Nanobody variants against a bacterial DUF3301 domain-containing protein

Target, a bacterial DUF3301 domain-containing protein: MSYSTLNLLLLLMLVAWFWRDSLKVREVAIRISRSSCQSHGVQFLDQTVALHRLGVRWLRSGPKLRRVYAFDYSLEGSGRRTGYLVMLGMHNVSLHMDIPQPPQPPAEPSEQQQD

Starting nanobody, numbered sequentially along the chain: QVQLQESGGGLVQAGGSLRLSCAASGRTFSINSMGWYRQAPGKEREFVATINSGGRTDYADSVKGRFTISRDNAKNTVYLQMNSLKPEDTAVYYCAANDFPTKDTIPRNEGLYDYWGQGTQVTVSS

Predicted starting complex, target first:
């Protein structure tokens, strides 16, 4: 087996791992987005959750992938807005929704990570 | 990529005023919200003020009425005018920016800010 073939196989395995991890995180992000929209009384718009930004954060427990997801929702009578949530690994660390009323304390993102 | 550089920090007596500046460079067209956070020794970093591209502002309760955030979109620079300074305002002040469009509310959580400056020291003596 050539070193070029081995290197290609290693790359494919890393890409496959990244793909699988990303699908899992996206499913969690969808659940969090839907729950947040429900608790704020706005309509979650279909399957609009999309990766907005990807990064890496160096923690004491090691490097974690930082993913920012955008999701759309409908405000009563006025149309579409976009919210954002930040996932660090499988953990939701931040969420923001652009809603005209003063926000309640930021959602407790950790409660939405049971899956 | 965006780089943020703070300036204007220093030593000032209680009751005095200081103006911080934060200039952004690089891919500045992607910047939406800019703001200020501060961290006193031994304490967690806390939100101070933010301003979006449309000029809407938000302030922490501890600084409301004393601090004013403003923005020069042509220079990609945000300013923090700090008046009636108190010793408890002593901290390292950090500039932060993100690319999340907003209209009515601006994120306060530091986790929603991707770009950070190195910080500038503000010391308020009694």
């Amino acid at each position: 087996m050539s070193y070029s073939t081995l290197n290609l196989l290693l790359l494919l395995m890393l890409v496959a791992w990244f793909w699988r991890d990303s699908l899992k995180v996206r499913e969690v992000a969808i659940r969090i987005s839907r729950s947040s929209c429900q608790s704020h009384g706005v309509q979650f718009l279909d399957q609009t959750v999309a990766l907005h930004r990807l990064g890496v954060r160096w923690l004491r427990s090691g490097p974690k992938l930082r993913r920012v997801y955008a999701f759309d929702y409908s405000l009563e009578g006025s149309g579409r807005r976009t919210g954002y949530l930040v996932m660090l690994g499988m953990h939701n660390v931040s969420l923001h929704m652009d809603i005209p009323q003063p926000p309640q304390p930021p959602a407790e993102p950790s409660e939405q990570q049971q899956d | 990529q965006v780089q943020l550089q703070e300036s204007g920090g220093g030593l000032v007596q209680a009751g005095g005023s200081l103006r911080l500046s934060c200039a952004a460079s690089g891919r500045t067209f992607s910047i939406n919200s800019m703001g200020w956070y501060r961290q006193a020794p031994g304490k967690e970093r806390e939100f101070v003020a933010t301003i979006n591209s449309g000029g809407r502002t938000d302030y922490a309760d501890s600084v409301k009425g004393r601090f004013t955030i403003s923005r020069d979109n042509a220079k990609n620079t945000v300013y923090l005018q700090m008046n009636s300074l108190k010793p408890e305002d002593t901290a390292v002040y950090y500039c932060a920016a993100n690319d999340f469009p907003t209209k009515d509310t601006i994120p306060r959580n530091e986790g929603l800010y991707d770009y950070w400056g190195q910080g500038t020291q503000v010391t308020v003596s009694s």

All structures and binding outcomes here are computer predictions, not measurements.

1. The first round made the swap Ile106Val in the binder's CDR3 loop. The starting design had no reliable placement, so the isoleucine's contacts were unknown. The prediction was favorable, and Val106 was carried forward. The valine only grazed target His96, too little to explain the gain.

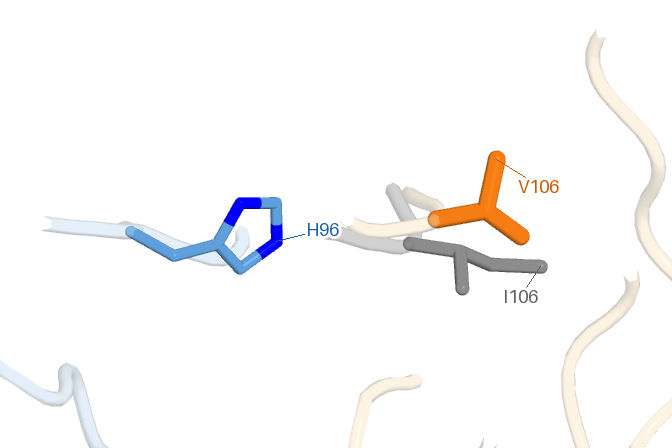
Ile106Val, with the old side chain gray, the new one orange and target His96 blue. In every panel, a dashed line is a polar contact in that particular model; the text counts only contacts that most of the models share.

2. Thr102Leu+Lys103Glu changed two residues touching target Asp98: Thr102 by packing, and Lys103, near target Arg81, by a backbone hydrogen bond. Predicted association deteriorated sharply from the best design so far. The variant had no dependable placement, although glutamate might have been expected to suit the nearby arginine.

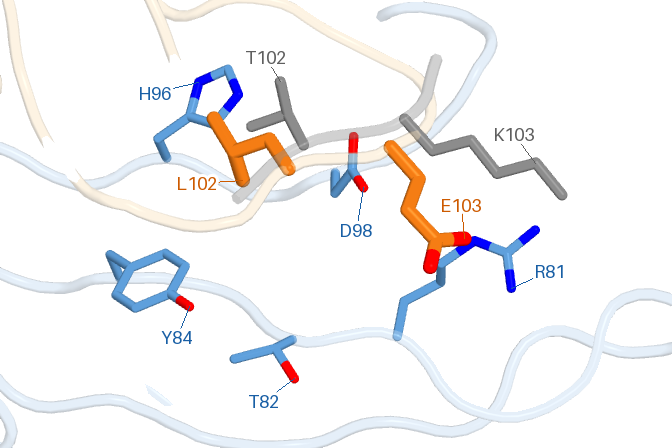
Thr102Leu+Lys103Glu with target Arg81, Tyr84, His96 and Asp98.

3. Asp104Gly+Tyr115His replaced an aspartate salt-bridged to target Arg81 and a tyrosine hydrogen-bonded to target Arg53. The modelled grip was far worse, with no settled pose. Losing either arginine partner, or loosening the loop with glycine, could have been responsible.

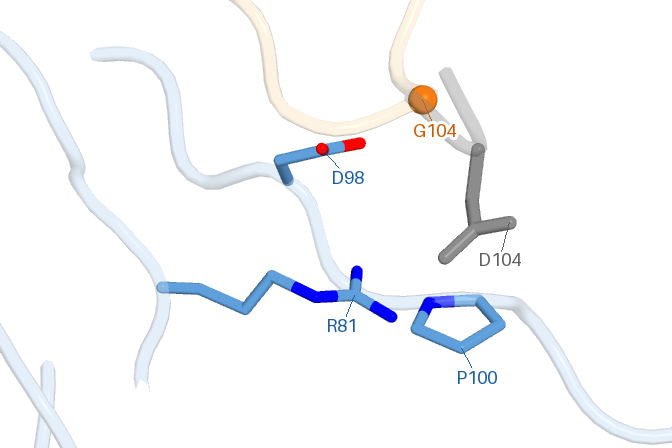
Asp104Gly overlaid on the earlier pose, with target Arg81, Asp98 and Pro100.

4. Lys103Tyr+Pro107Gln changed the lysine near target Arg81 and a proline resting against target His96. The model reported greatly impaired binding and no trustworthy arrangement. As in round 2, any relief of charge repulsion at binder position 103 apparently fell short of the combined cost.

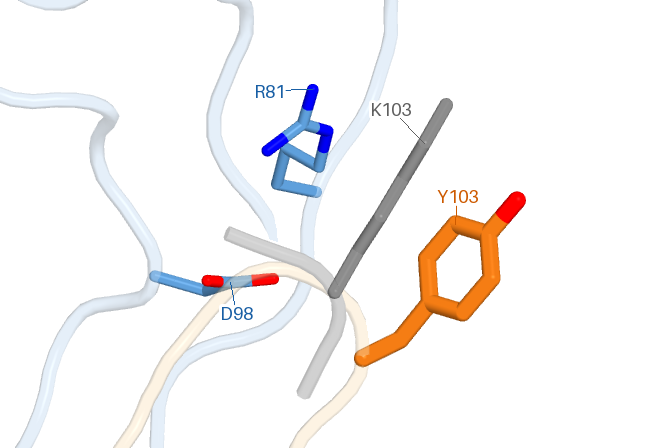
Lys103Tyr overlaid on the earlier pose, with target Arg81 and Asp98.

5. Pro107Leu altered only the proline against target His96. The prediction was strongly unfavorable, leaving the contacts undefined. Since leucine is also nonpolar, proline's compact ring or its restraint on the backbone probably mattered more than hydrophobicity.

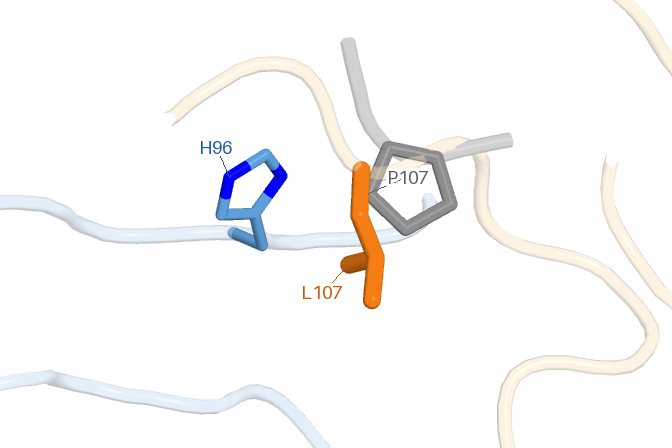
Pro107Leu beside target His96.

6. Thr105Met+Val106His replaced a threonine hydrogen-bonded to target His96 and Asp98, and the valine grazing His96. Computed association deteriorated severely, and no reliable complex emerged. Methionine lacks threonine's hydrogen-bonding hydroxyl, a plausible cause, though the larger histidine may have contributed.

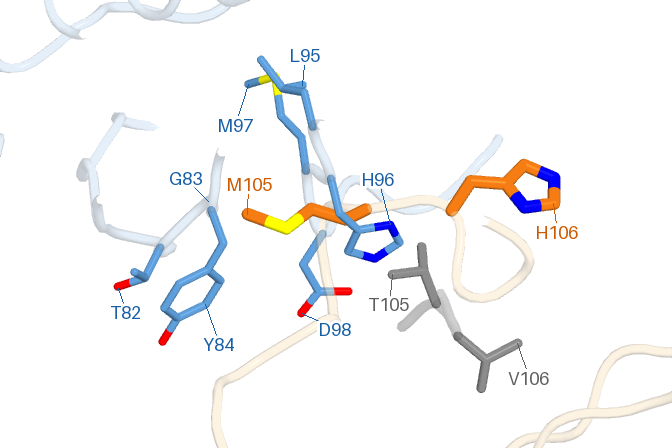
Thr105Met+Val106His overlaid on the earlier pose, with target residues including Tyr84, His96 and Asp98.

7. Asp99Arg+Tyr115Leu changed two partners of target Arg53: the hydrogen-bonding tyrosine and a salt-bridging aspartate that also bonded to target His52. The binder was predicted to grip far worse and could not be placed with confidence. A bulky positive residue beside Arg53, or the missing tyrosine hydroxyl, might explain this.

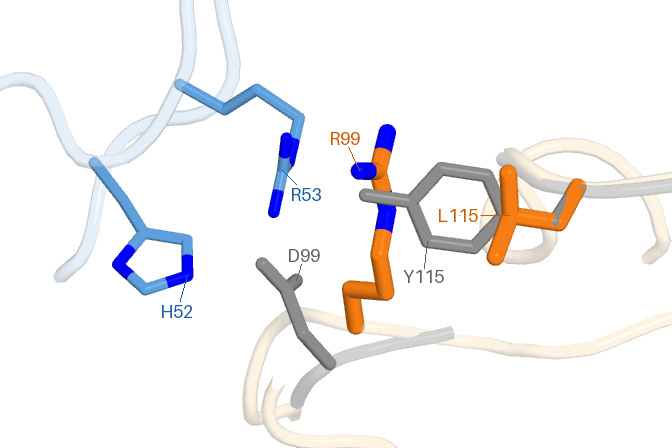
Asp99Arg+Tyr115Leu overlaid on the earlier pose, with target His52 and Arg53.

8. Val106Ala+Pro107Ser changed neighbors that both touched target His96. The model returned heavily impaired binding, without a dependable pose. Smaller side chains and a freer backbone may have left the loop poorly shaped for that histidine.

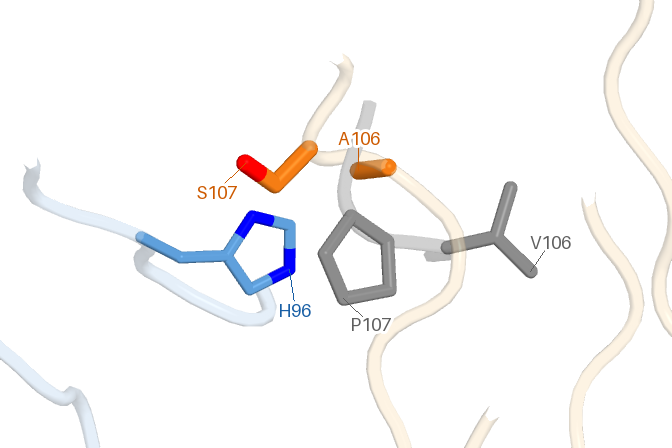
Val106Ala+Pro107Ser overlaid on the earlier pose, with target His96.

9. Asp99Tyr replaced only the aspartate bonded to target His52 and Arg53. The computed effect was unfavorable, and the placement became uncertain. An aromatic ring was perhaps too large for a site that accommodated a short polar group.

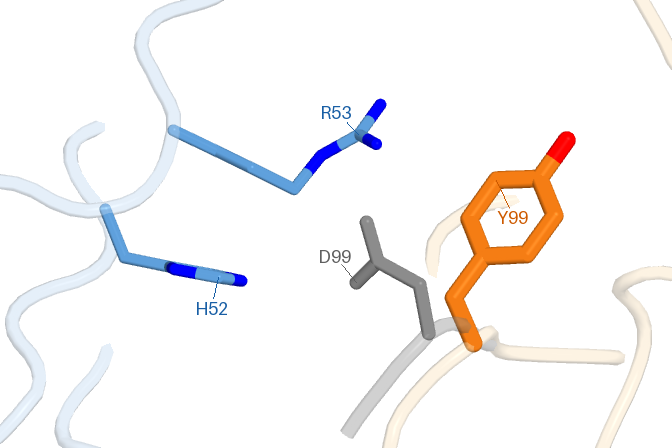
Asp99Tyr with target His52 and Arg53.

10. Phe100Leu+Leu112Met changed a phenylalanine lying against target His52, Val68 and Tyr84, and a leucine against target Ser94 and His96. Predicted association improved, and both swaps joined Val106 in the best design so far. Leu100 lost the Val68 contact, Met112 added target Tyr84, Val86 and Leu95, and binder Pro101 traded packing for a backbone hydrogen bond to Tyr84. Flexible methionine may have fitted across these strands better, but neither swap was tested alone.

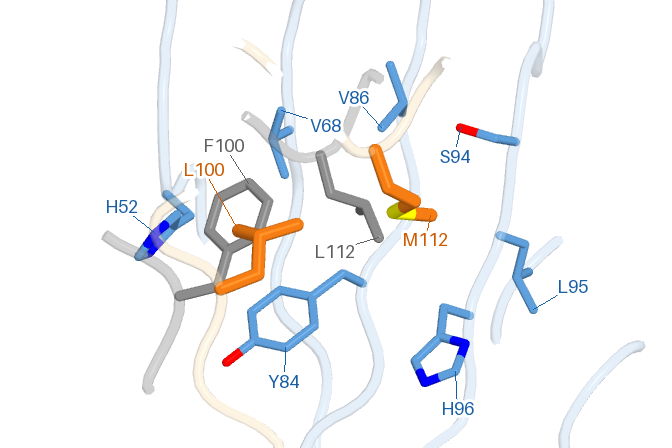
Phe100Leu+Leu112Met with target His52, Val68, Tyr84, Val86, Ser94, Leu95 and His96.

11. Tyr59Arg+Val106Phe changed a CDR2 tyrosine with no lasting target contact and the valine brushing target His96. The expected grip was far worse, with no credible placement. Phenylalanine may have crowded the loop, consistent with valine outranking isoleucine, although an effect of the arginine could not be excluded.

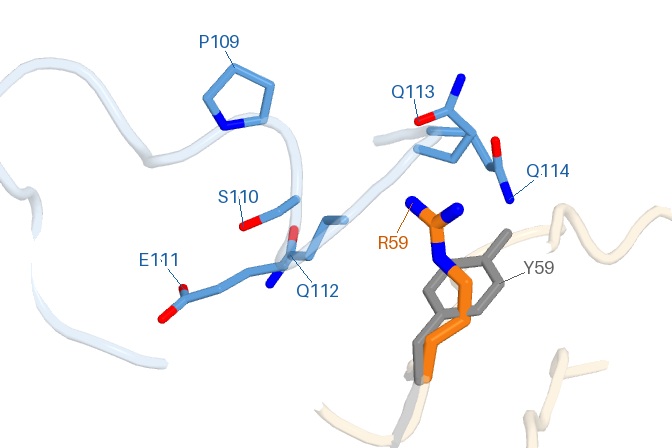
Tyr59Arg overlaid on the earlier pose, with target Pro109 through Gln114.

12. Thr102Val+Pro107Ser replaced the threonine against target Asp98 and the proline against target His96. Modelled binding was greatly impaired, and the contacts could not be assigned. Valine keeps threonine's shape without its hydroxyl, but losing the proline might alone have sufficed.

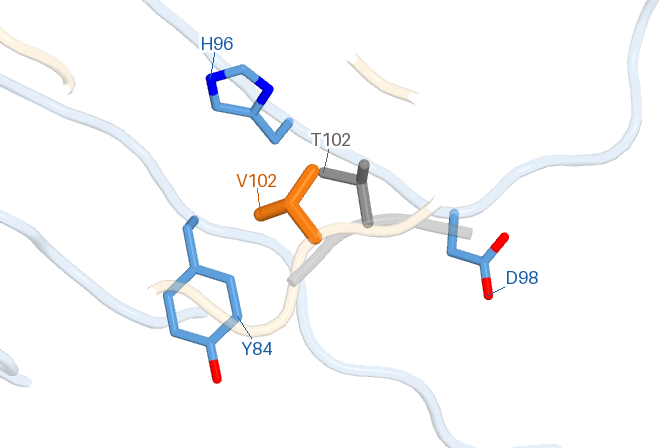
Thr102Val with target Tyr84, His96 and Asp98.

13. Thr102Glu changed just the threonine touching target Asp98. The prediction was very unfavorable, with no secure pose. Charge repulsion from Asp98 was a likely factor, though rounds 2 and 12 were also consistent with a broader need for a small polar residue.

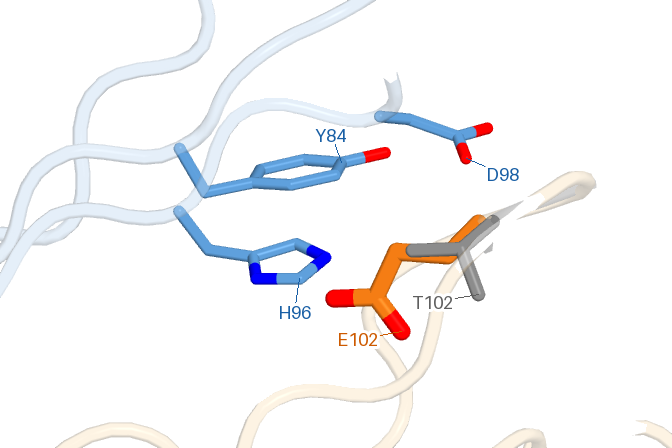
Thr102Glu overlaid on the earlier pose, with target Tyr84, His96 and Asp98.

14. Asp104Glu+Pro107Asn lengthened the acid paired with target Arg81 and replaced the proline beside target His96. Computed association deteriorated steeply, leaving no reliable geometry. Every other replacement of that proline had fared similarly, so the result said little about glutamate.

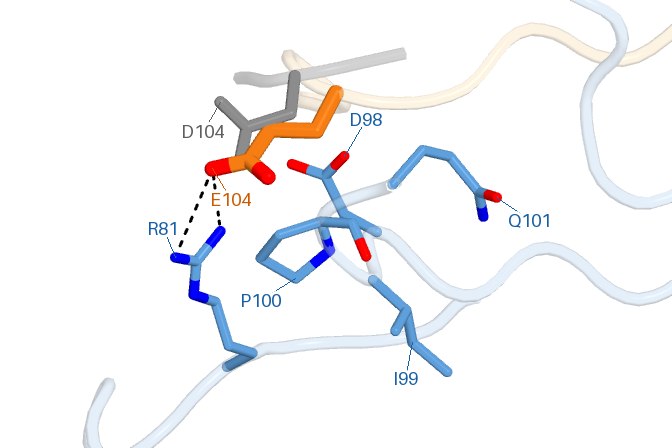
Asp104Glu with target Arg81 and Asp98 through Gln101.

15. Leu100Phe+Asp104His changed the leucine against target His52 and Tyr84, and the aspartate contacting target Arg81, Asp98 and Pro100. The model indicated impaired binding. Phe100 regained target Val68, while binder Pro101 lost its backbone bond to Tyr84. His104 met Arg81 through a hydrogen bond and packing instead of a salt bridge. Either trade could have been costly.

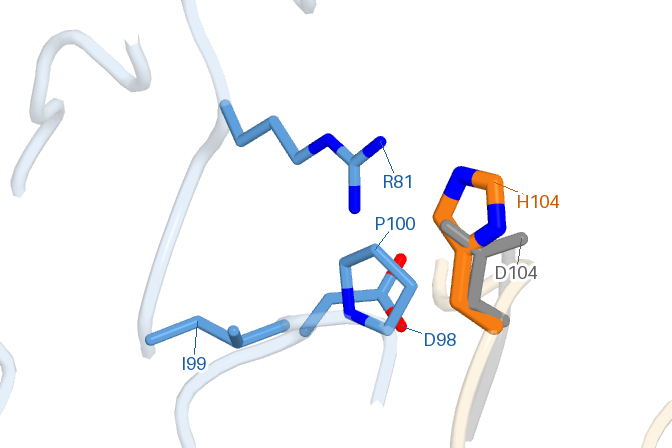
Asp104His with target Arg81, Asp98, Ile99 and Pro100.

16. Asn109Asp+Gly111Trp changed an asparagine touching target Ser94 and a glycine with a backbone hydrogen bond to target Arg66. The binder was predicted to grip far better, and both swaps were kept. Asp109 gained a hydrogen bond to Ser94, and binder Asp114 settled against target Arg53. Trp111 retained the backbone bond and lay against target Arg57, Leu88 and Val93. Covering that largely nonpolar patch plausibly helped, though the gain belonged to the pair.

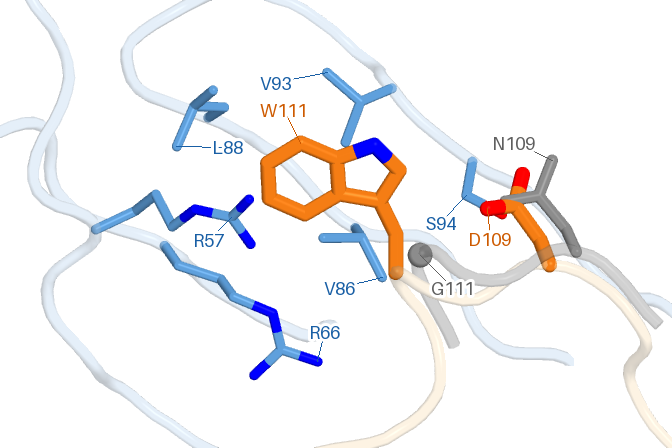
Asn109Asp+Gly111Trp with target Arg57, Arg66, Val86, Leu88, Val93 and Ser94.

17. Asp99Asn+Asp109Asn neutralized one aspartate bonded to target His52 and Arg53 and another bonded to target Ser94. Predicted association seemed to hold, and the best design so far stayed unchanged. Asn99 kept only a backbone bond to His52, and Asn109 merely touched Ser94. Neither charge therefore looked essential, which pointed indirectly to Trp111 as the main contributor in round 16.

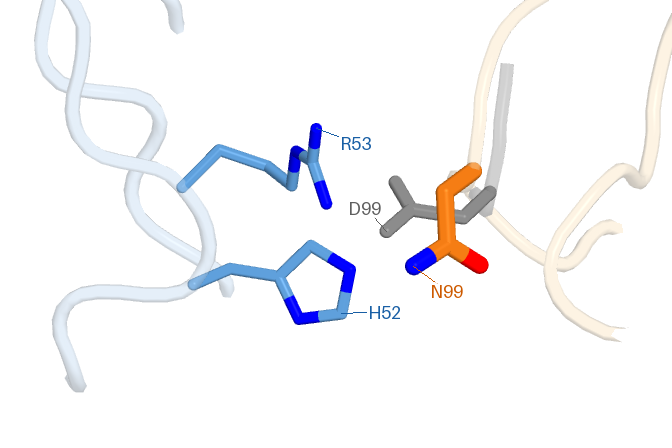
Asp99Asn with target His52 and Arg53.

The best design overall came from round 16. It carried Phe100Leu+Ile106Val+Asn109Asp+Gly111Trp+Leu112Met and ranked far above the start in predicted binding, with a moderately confident interface.

Its sequence: QVQLQESGGGLVQAGGSLRLSCAASGRTFSINSMGWYRQAPGKEREFVATINSGGRTDYADSVKGRFTISRDNAKNTVYLQMNSLKPEDTAVYYCAANDLPTKDTVPRDEWMYDYWGQGTQVTVSS

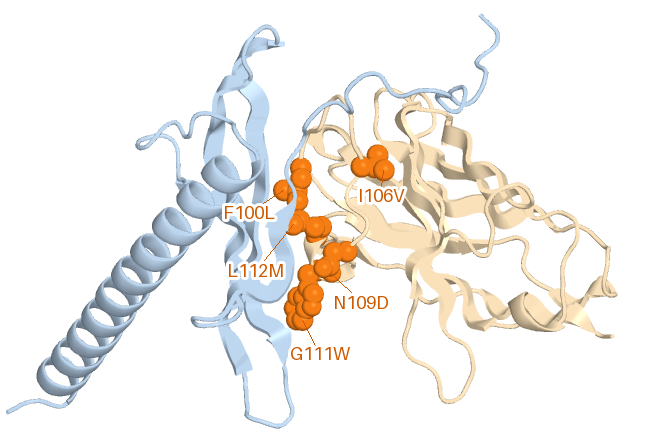
The final complex, with the target pale blue, the binder pale orange and side chains that differ from the start as orange spheres.

The predictions favored an interface carried by CDR3. Against the target's strands, they preferred a large aromatic residue at binder position 111, reaching target Arg57, Leu88 and Val93, and a flexible nonpolar methionine at 112 alongside leucine at 100, both touching target Tyr84. These preferences all came from paired swaps.

Around target Arg81, His96 and Asp98, they favored keeping the binder's small polar Thr102 and Thr105, acidic Asp104, modestly sized Val106 and rigid Pro107. Near target His52 and Arg53, a short polar residue, charged or neutral, suited binder position 99. Binder Tyr115 and the untested Asp114 supplied further partners for Arg53.

The clearest things to avoid were leucine in place of Pro107, glutamate at 102 and a bulky residue at 99. Paired swaps also cautioned, less directly, against large side chains at 106 and against replacing Lys103, Asp104, Thr105 or Tyr115.